Antibody variants against the scorpion neurotoxin LmNaTx34.2

Our target was LmNaTx34.2, a neurotoxin from the scorpion Lychas mucronatus. The site lay mainly on a hydrophobic loop, the tyrosine-rich strands flanking it and a neighbouring loop.

The toxin's sequence: DGYLMVRAGREKGCKIWCVINNEYCDKDCKLKGGNYGYCYFWKLACYCEGLPTSSPDIWTYEKNTCST

The starting antibody Fv: VH: QVQLVESGGGVVRPGRSLRLSCAASGFTVRSNYMNWVRQAPGKGLEWVAYIYKGSPFTYYRDSVKGRFTISRDDSKNTLYLQMNSLRTEDTAVYYCARTYHEEINDKNDIIYMDVWGLGTTVTVSS VL: DIVMTQSPLSLSVTPGEPASISCRSSQSLKRPRHPNLLDWYLQKPGHSPQLLIYLGSNRFSGVPDRFSGSGSGTEYTLKISRVEAEDVGVYYCMQQVQFPPTFGQGTKLEIK

In silico complex, binder last:
């Protein structure tokens, strides 16, 4: 389980931003092999259940390259 | 020690504007999530808006989006709610409130709305 | 929006007797990293709301131990083991799992 990470582009290494659109997080989580995704709006991020922390799609402090 | 005090309420006609202020003491507004919550006469509590700690990001309940603006002035340690195009259904006591947030290592985050102001009354009537 | 439904809407309790207030959410509030973000508030007559219980079951600082919260998923309960006169007011549950935060409609507690 963990926050979904942006894999490419300007925001690479950031958590996927979310406040309102739970469906977006759920679809992205499931496309990556997770079970259920949702917006954790207090952290402005998509959270995904069902992916291991080792997944390349899960943000960790060690993987963080977010500049914003 | 920790206190929130609202002001700026009053009686206005529909379509007019009011600006509410919420002065904080004992903590820094910028370092906390801040909310406006309202309560219509004889009714329950209704969340209105919040502003993220340390950032300009703001979010609103649908019924006030585009009419209300939450903001803060760090130099005055004060939260504001600018209310434009007021409607009769906006009549309420308005509270400002602080949301505490703490991340716990291997446990759940702690989040709760622990400091509430005294409220200021807004009446919108023709 | 997640709709929070409280039951009962009003209750009258003899001092020293227990009281129980329920809150049902229109969808599960359970999250793995972010537990049941379900809080309980008391608004005493003429006052602003005050926090009683956070994260479903944790008493806020200074709240008497006669107050307890329980539940998970869609069903939550606030219990008062022995009601006292100072407990009079309106009780609200609130979820903050999913934007926007939403309150229940309130439960008015009176002394019989």
């Amino acid at each position: 389980d963990g926050y979904l990470m942006v894999r490419a582009g300007r925001e690479k290494g950031c958590k996927i931003w979310c406040v309102i659109n739970n469906e977006y997080c759920d679809k992205d989580c499931k496309l990556k092999g997770g079970n259920y995704g949702y917006c954790y709006f207090w952290k402005l991020a998509c959270y995904c259940e069902g992916l291991p922390t080792s997944s390349p799609d899960i943000w960790t402090y060690e993987k963080n390259t977010c500049s914003t | 020690q920790v206190q929130l005090v609202e002001s700026g309420g009053g009686v206005v006609r529909p379509g007019r504007s009011l600006r509410l202020s919420c002065a904080a003491s004992g903590f820094t507004v910028r370092s906390n999530y801040m909310n406006w919550v309202r309560q219509a006469p004889g009714k329950g509590l209704e969340w209105v808006a919040y502003i993220y700690k340390g950032s300009p990001f703001t979010y609103y309940r649908d019924s006030v989006k585009g009419r209300f603006t939450i903001s803060r002035d760090d130099s005055k340690n004060t939260l504001y709610l600018q209310m434009n195009s007021l409607r009769t259904e906006d009549t309420a006591v308005y509270y400002c409130a602080r949301t505490y947030h703490e991340e716990i290592n291997d446990k759940n985050d702690i989040i709760y709305m622990d400091v509430w102001g005294l409220g200021t009354t807004v009446t919108v009537s023709s | 929006d997640i709709v929070m439904t409280q039951s009962p809407l009003s209750l009258s309790v003899t001092p020293g007797e227990p009281a129980s207030i329920s809150c049902r959410s229109s969808q599960s509030l359970k999250r793995p990293r972010h537990p049941n973000l379900l809080d309980w508030y008391l608004q005493k007559p003429g006052h602003s709301p005050q926090l009683l219980i956070y994260l479903g079951s944790n008493r806020f600082s200074g709240v008497p131990d006669r107050f307890s919260g329980s539940g998970s998923g869609t069903e939550y309960t606030l219990k008062i083991s022995r009601v006292e006169a100072e407990d009079v007011g309106v009780y609200y549950c609130m979820q903050q799992v999913q934007f926007p935060p939403t309150f229940g409609q309130g439960t008015k507690l009176e002394i019989k």

Structures were computed rather than measured, as was every judgement of whether a change strengthened, weakened or preserved binding. Numbering is sequential along each chain. Antibody residues are marked VH or VL, and unmarked residues are the toxin's.

At the start, VH Tyr33, VH Thr99, VH Ile111 and VL Gln96 surrounded Trp42 in that hydrophobic loop, while VH Tyr50, VL Phe99 and VL Pro101 met Phe41. The first VL binding loop, CDR-L1, lay across the strands. Each step was compared with the baseline, the best design up to that point.

We begin with VH Tyr50 to Phe, VH Tyr59 to Trp, VL Arg31 to Val and VL His34 to Phe, which together were predicted to be neutral and were not kept. The pose moved, with VH Trp59 reaching Ile20 and Phe41 while both new VL residues left Tyr38. Lost hydrogen bonds to the backbone of Phe41 and Trp42 may have offset the new packing.

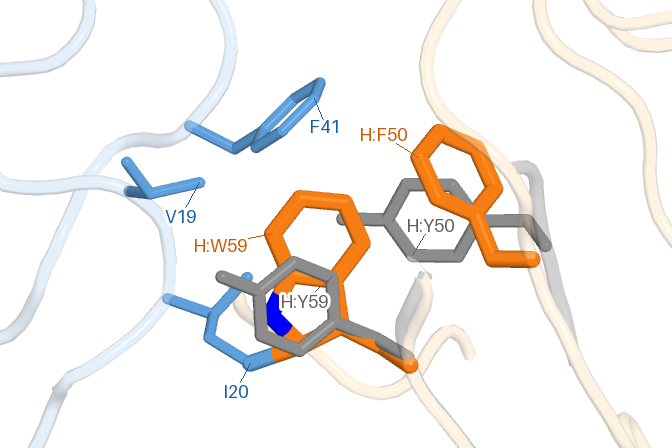
VH Tyr59 to Trp and VH Tyr50 to Phe, with the old binder overlaid on the new pose, old side chains gray, new ones orange, and toxin Val19, Ile20 and Phe41 blue. These views use one predicted model apiece and draw its polar contacts as dashes; the text follows the consensus of the predictions, so the two can differ.

Next came VH Tyr59 to Ile, VH Glu103 to Asp, VL His34 to Met and VL Gln98 to Leu. The set was predicted to be tolerated, and the baseline stood. VH Asp103, shorter but still negative, preserved the salt bridge to Lys43, while VL Met34 exchanged Tyr38 and Tyr40 for Tyr47.

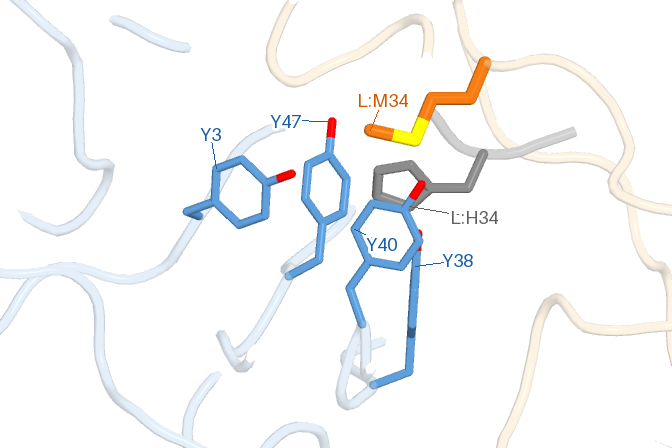
VL His34 to Met among toxin Tyr3, Tyr38, Tyr40 and Tyr47.

VH Tyr52 to Arg, VL Arg31 to Lys, VL Leu37 to Phe and VL Val97 to Asn were jointly predicted to be neutral and were set aside. In a shifted pose, VH Arg52 still met Leu44 but lacked the tyrosine's hydrogen bond to the Phe41 backbone. VL Lys31 stayed on Tyr38, and VL Phe37 settled against Trp42, perhaps compensating.

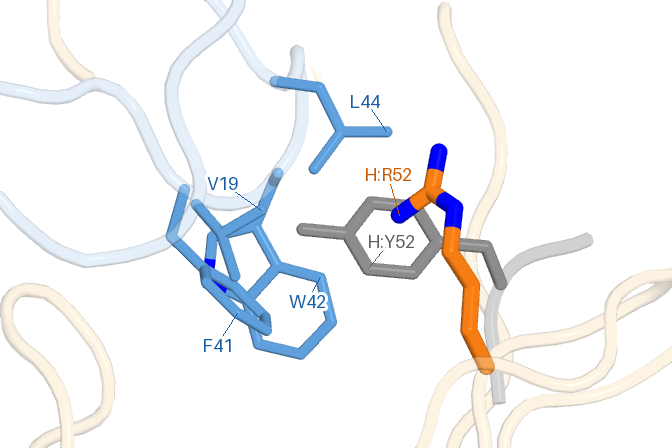
VH Tyr52 to Arg beside toxin Val19, Phe41, Trp42 and Leu44.

Pairing VL Arg31 to Met with VL His34 to Met was predicted to destabilize the complex, so the baseline held. Both original residues had rested on Tyr38, and no reliable pose emerged to show what replaced this. Since VL Met34 had been tolerated earlier, suspicion fell on VL Met31 or on the combination.

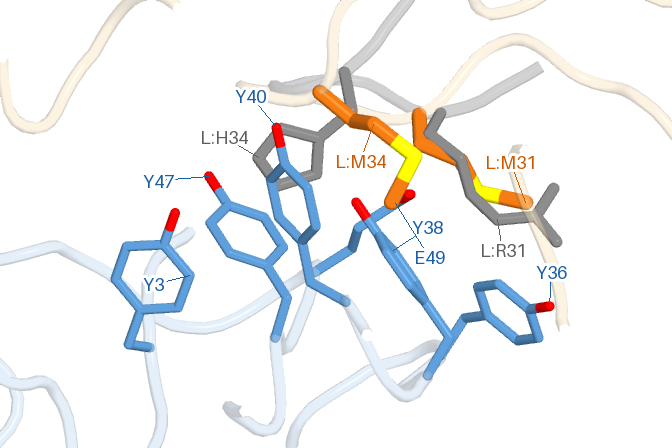
VL His34 to Met and VL Arg31 to Met near toxin Tyr38, Tyr40 and Tyr47.

VH Ile111 to Phe with VL Arg31 to Glu was predicted to be deleterious and was dropped. The isoleucine had touched Trp42, and the arginine Tyr38. A ring might have crowded the tryptophan, and a carboxylate suits an aromatic face less than a cation does, but the pose was too uncertain to tell.

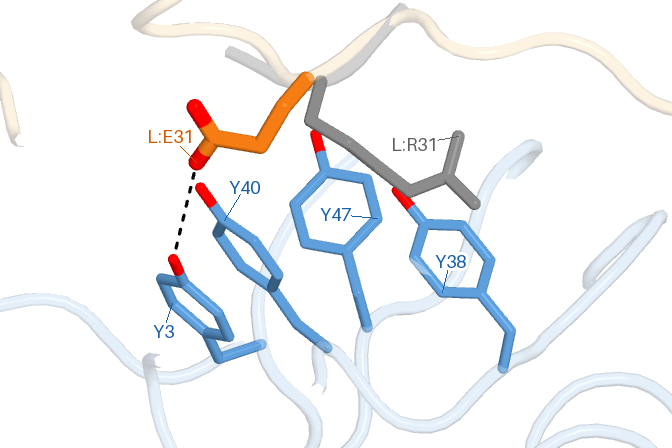
VL Arg31 to Glu near toxin Tyr38 and Tyr40, with the old binder overlaid on the new pose.

The next step, VL Arg33 to Tyr with VL His34 to Ser, was predicted to be neutral and left the baseline in place. These positions gave up packing against Tyr47, Tyr38 and Tyr40 and formed hydrogen bonds with Asn35 and Glu49, apparently an even exchange.

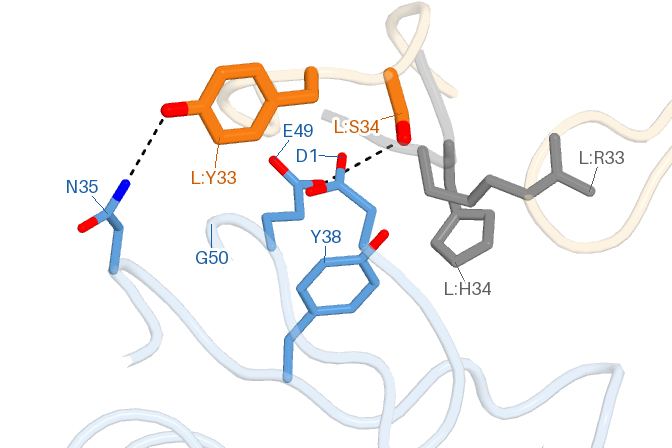
VL Arg33 to Tyr and VL His34 to Ser near toxin Asn35, Tyr38 and Glu49, overlaid on the new pose.

VH Thr58 to Ala, VL Arg31 to Pro, VL His34 to Arg and VL Leu37 to Met were predicted to be tolerated as a group, without displacing the baseline. VL Pro31 still covered Tyr38, suggesting that a positive charge there was dispensable. VL Arg34 hydrogen-bonded to Tyr3 and Tyr40, while VH Phe57 lost Leu44. The other two substituted positions hardly engaged the toxin.

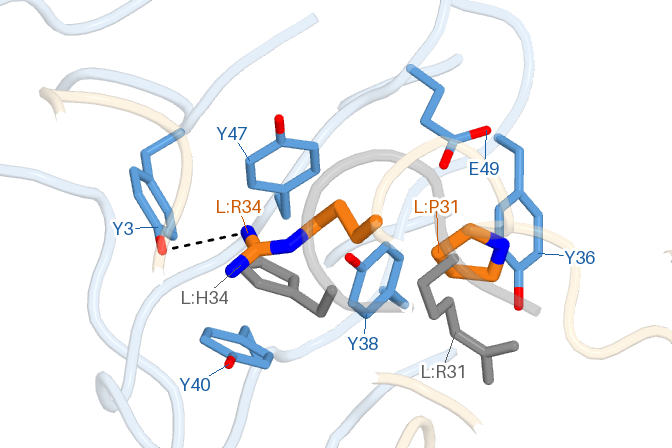
VL His34 to Arg and VL Arg31 to Pro among toxin Tyr3, Tyr36, Tyr38 and Tyr40.

VH Phe57 to Leu with VL Pro32 to Ala was predicted to stabilize the complex and became the baseline. VH Leu57 retained the contact with Leu44. VL Ala32 stayed against Glu49 and added a backbone hydrogen bond to it. Alanine has the amide hydrogen that proline lacks, a plausible reason for the gain, although neither substitution was tested alone.

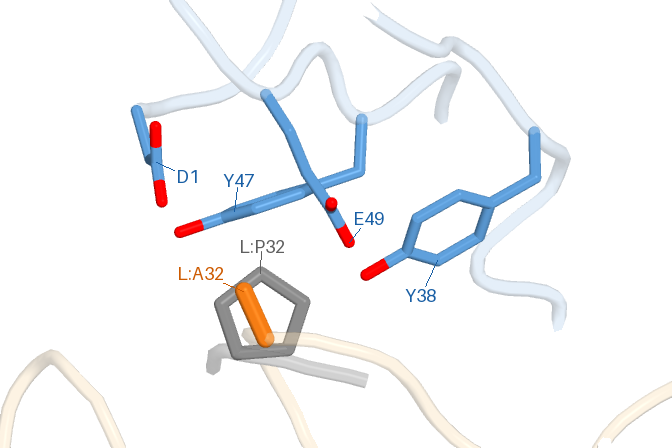
VL Pro32 to Ala beside toxin Asp1, Tyr38, Tyr47 and Glu49.

From there, VH Asp109 to Trp with VL Ala32 to Lys was predicted to be severely damaging and was rejected. The aspartate had hydrogen-bonded to Tyr40, and the alanine had lain against Glu49. The much larger replacements may not have fitted, though there was no dependable pose to check.

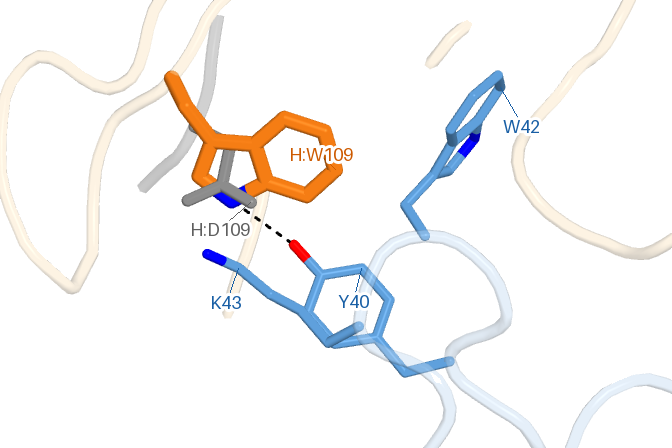
VH Asp109 to Trp near toxin Tyr40, Trp42 and Lys43.

Combining VH Tyr52 to Arg with VH His101 to Tyr was predicted to be neutral, and the baseline remained. VH Arg52 bonded to the backbone of Trp42 as well as Phe41, and VH Tyr101 met Trp42 and bonded to Lys43, which the histidine had only grazed. VL Gln96, however, lost its backbone hydrogen bond to Trp42, possibly cancelling these gains.

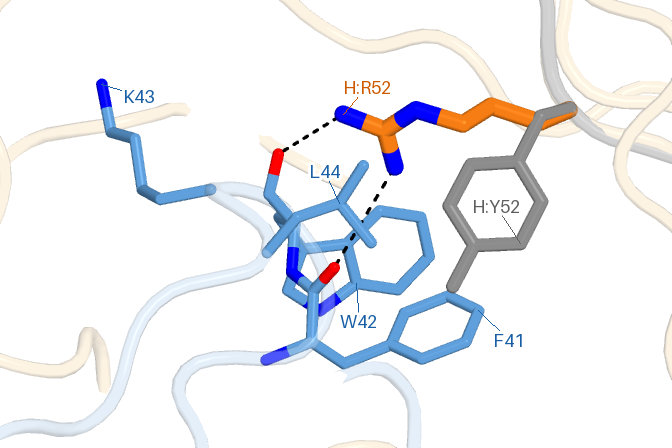
VH Tyr52 to Arg beside toxin Phe41, Trp42 and Leu44, overlaid on the new pose.

Then came VH Thr99 to Ile, VL Ala32 back to Pro, VL Phe99 to Ile and VL Pro101 to Phe. The set was predicted to be beneficial and was carried forward. VL Pro101 had made no consistent contact in the baseline, whereas VL Phe101 reached both Phe41 and Trp42. VH Ile99 offered Trp42 a wholly nonpolar side chain, and VL Ile99 kept Val19 and Phe41. A fuller hydrophobic enclosure of the two rings may have outweighed the Glu49 hydrogen bond lost with VL Ala32.

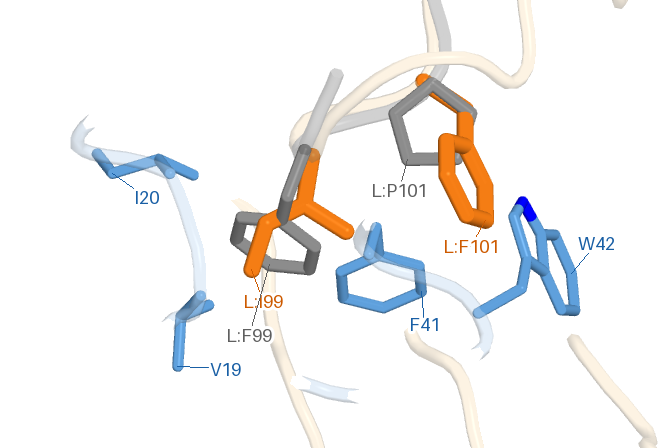
VL Phe99 to Ile and VL Pro101 to Phe near toxin Val19, Ile20, Phe41 and Trp42, overlaid on the new pose.

VH Asp106 to Tyr with VL Ile99 to Val was predicted to be tolerated but was not adopted. VH Tyr106 traded a backbone hydrogen bond with Tyr3 for packing against Trp59 and Tyr61, and VH Lys107 took over that bond. The smaller VL Val99 lost Val19 but held Phe41, perhaps the more important partner.

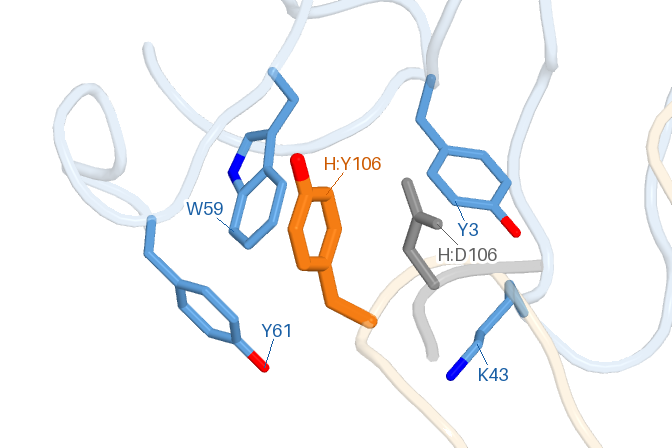
VH Asp106 to Tyr among toxin Tyr3, Lys43, Trp59 and Tyr61.

Changing VH Ile111 to Tyr and VL Arg31 to Ile was predicted to destabilize the complex greatly, and both were discarded. No trustworthy pose showed what became of their contacts with Trp42 and Tyr38. Both aromatic replacements of VH Ile111 had now accompanied losses, consistent with limited room beside Trp42, but each time VL Arg31 had changed too.

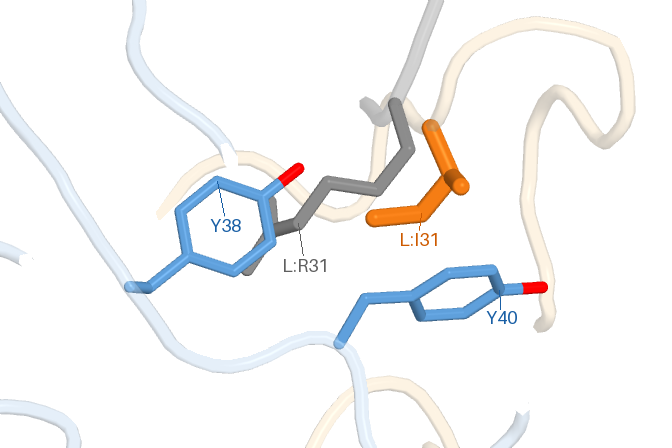
VL Arg31 to Ile beside toxin Tyr38 and Tyr40, overlaid on the new pose.

VH Leu57 back to Phe, with VH His101 to Tyr, was predicted to be slightly advantageous and gave a new baseline. The phenylalanine rested on Leu44, which the leucine by then scarcely reached, while VH Tyr101 touched Trp42 less than the histidine had. Elsewhere, VH Asp106 gained a salt bridge to Lys43 and VH Asp109 let go of Tyr40. These mixed changes pointed to no single cause.

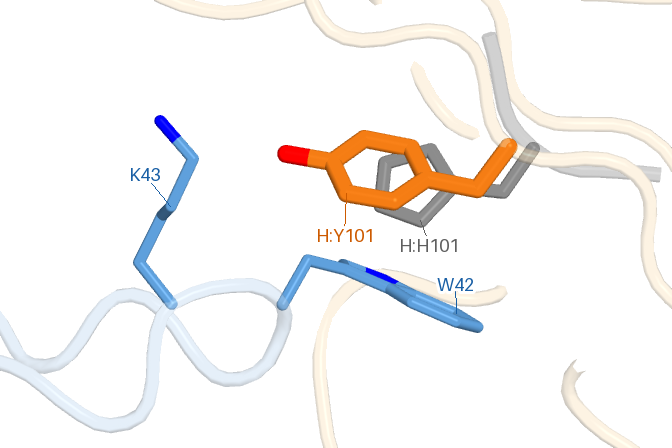
VH His101 to Tyr beside toxin Trp42 and Lys43.

VH Tyr33 to His with VH Tyr52 to Arg was predicted to stabilize the complex, and the pair joined the baseline. Like the tyrosines before them, VH His33 lay against Trp42, and VH Arg52 bonded to its backbone and touched Leu44, so these contacts did not explain the gain. It may have been indirect, since VH Phe57 now also reached Val19 and Phe41. Recall that VH Arg52 had appeared in two neutral steps, so it could not simply take the credit.

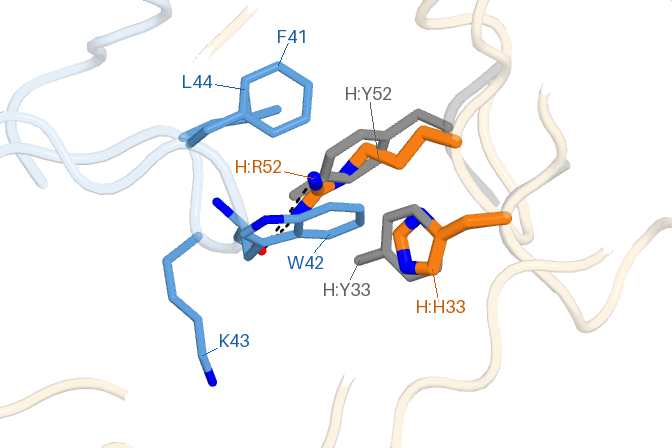
VH Tyr52 to Arg and VH Tyr33 to His near toxin Phe41, Trp42, Lys43 and Leu44.

A step combining VH Asp106 to Glu with VL Arg33 to Gly was predicted to be strongly deleterious and was not retained. VL Arg33 had formed salt bridges with Asp1 and Glu49, bonded to Tyr38 and leaned on Tyr47, and glycine kept none of this. VH Glu106 found new partners, including Tyr61, but gave up Tyr3 and the Lys43 salt bridge. Lost charge pairing on either chain could have been responsible.

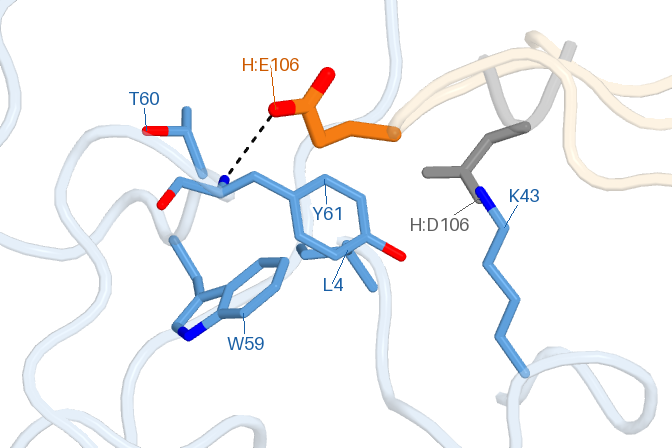
VH Asp106 to Glu near toxin Leu4, Lys43, Thr60 and Tyr61, overlaid on the new pose.

VL Arg33 to Lys with VL Gln96 to Leu was predicted to be neutral, leaving the baseline unchanged. VL Lys33 lost the salt bridge to Glu49 but still paired with Asp1 and lay along Tyr47, suggesting that either long cation could serve. VL Leu96 preserved the packing against Trp42 and the backbone hydrogen bond, which needs no polar side chain.

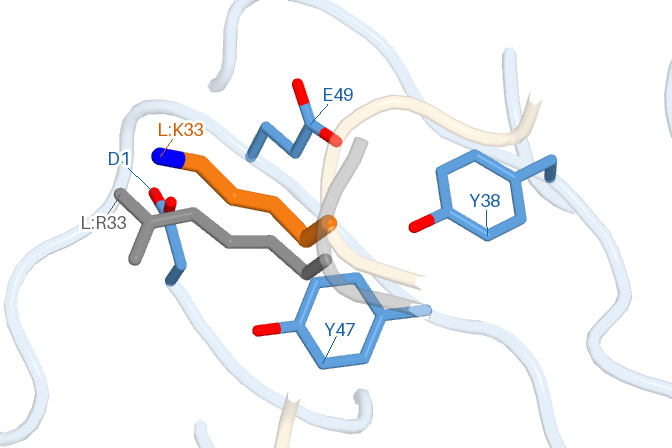
VL Arg33 to Lys among toxin Asp1, Tyr38, Tyr47 and Glu49.

VH Tyr101 to His, VL Arg31 to Gly, VL Ile99 to Met and VL Phe101 to Leu were together predicted to be highly damaging and were dropped. The pose changed, VL Leu101 lost the phenylalanine's hold on Phe41 and Trp42, and VL Gly31 only brushed Tyr38. VL Met99 kept Phe41 and VH His101 regained Trp42, so the two shortened side chains seemed the likelier causes.

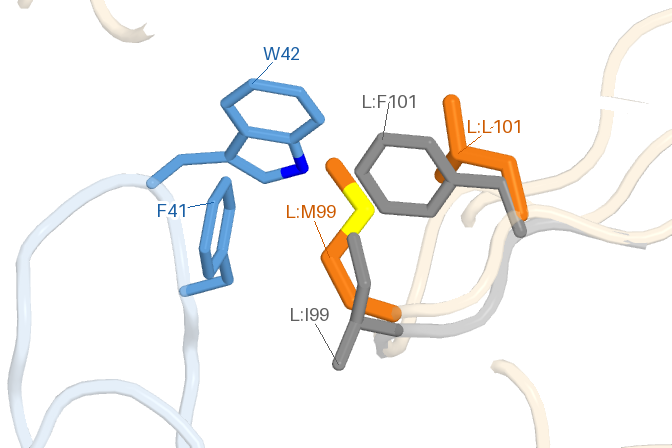
VL Ile99 to Met and VL Phe101 to Leu beside toxin Phe41 and Trp42, overlaid on the new pose.

The best design overall was therefore the baseline that acquired VH His33 and VH Arg52: VH: QVQLVESGGGVVRPGRSLRLSCAASGFTVRSNHMNWVRQAPGKGLEWVAYIRKGSPFTYYRDSVKGRFTISRDDSKNTLYLQMNSLRTEDTAVYYCARIYYEEINDKNDIIYMDVWGLGTTVTVSS VL: DIVMTQSPLSLSVTPGEPASISCRSSQSLKRPRHPNLLDWYLQKPGHSPQLLIYLGSNRFSGVPDRFSGSGSGTEYTLKISRVEAEDVGVYYCMQQVQIPFTFGQGTKLEIK

It differed from the start by VH Tyr33 to His, VH Tyr52 to Arg, VH Thr99 to Ile, VH His101 to Tyr, VL Phe99 to Ile and VL Pro101 to Phe. It was predicted to form a far more stable complex, with a confidently modelled interface.

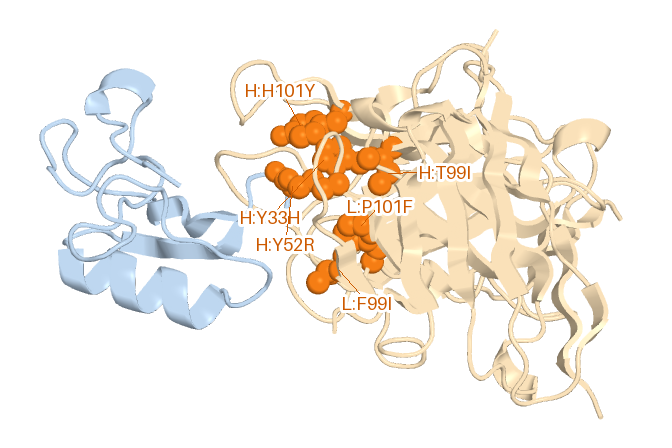
The whole final complex, with the toxin pale blue, the antibody pale orange and side chains that differ from the start as orange spheres.

So what did this toxin want from a binder? Above all, the predictions favored enclosing Phe41 and Trp42, with rings at VH 33, VH 50 and VL 101 and aliphatic side chains at VH 99, VH 111 and VL 99. Around that core, they favored a donor at VH 52 for the loop's backbone, a hydrophobe at VH 57 for Leu44, and acids at VH 103 and VH 106 for Lys43. Across the strands, the preferred arrangement had a long cation at VL 33 near Asp1 and Glu49 and arginine at VL 31 over Tyr38, while VL 34 accepted varied chemistry. With the caution that substitutions always came in groups, the predictions argued against aromatic bulk at VH 109 or VH 111, glycine at VL 31 or VL 33, and giving up the ring at VL 101.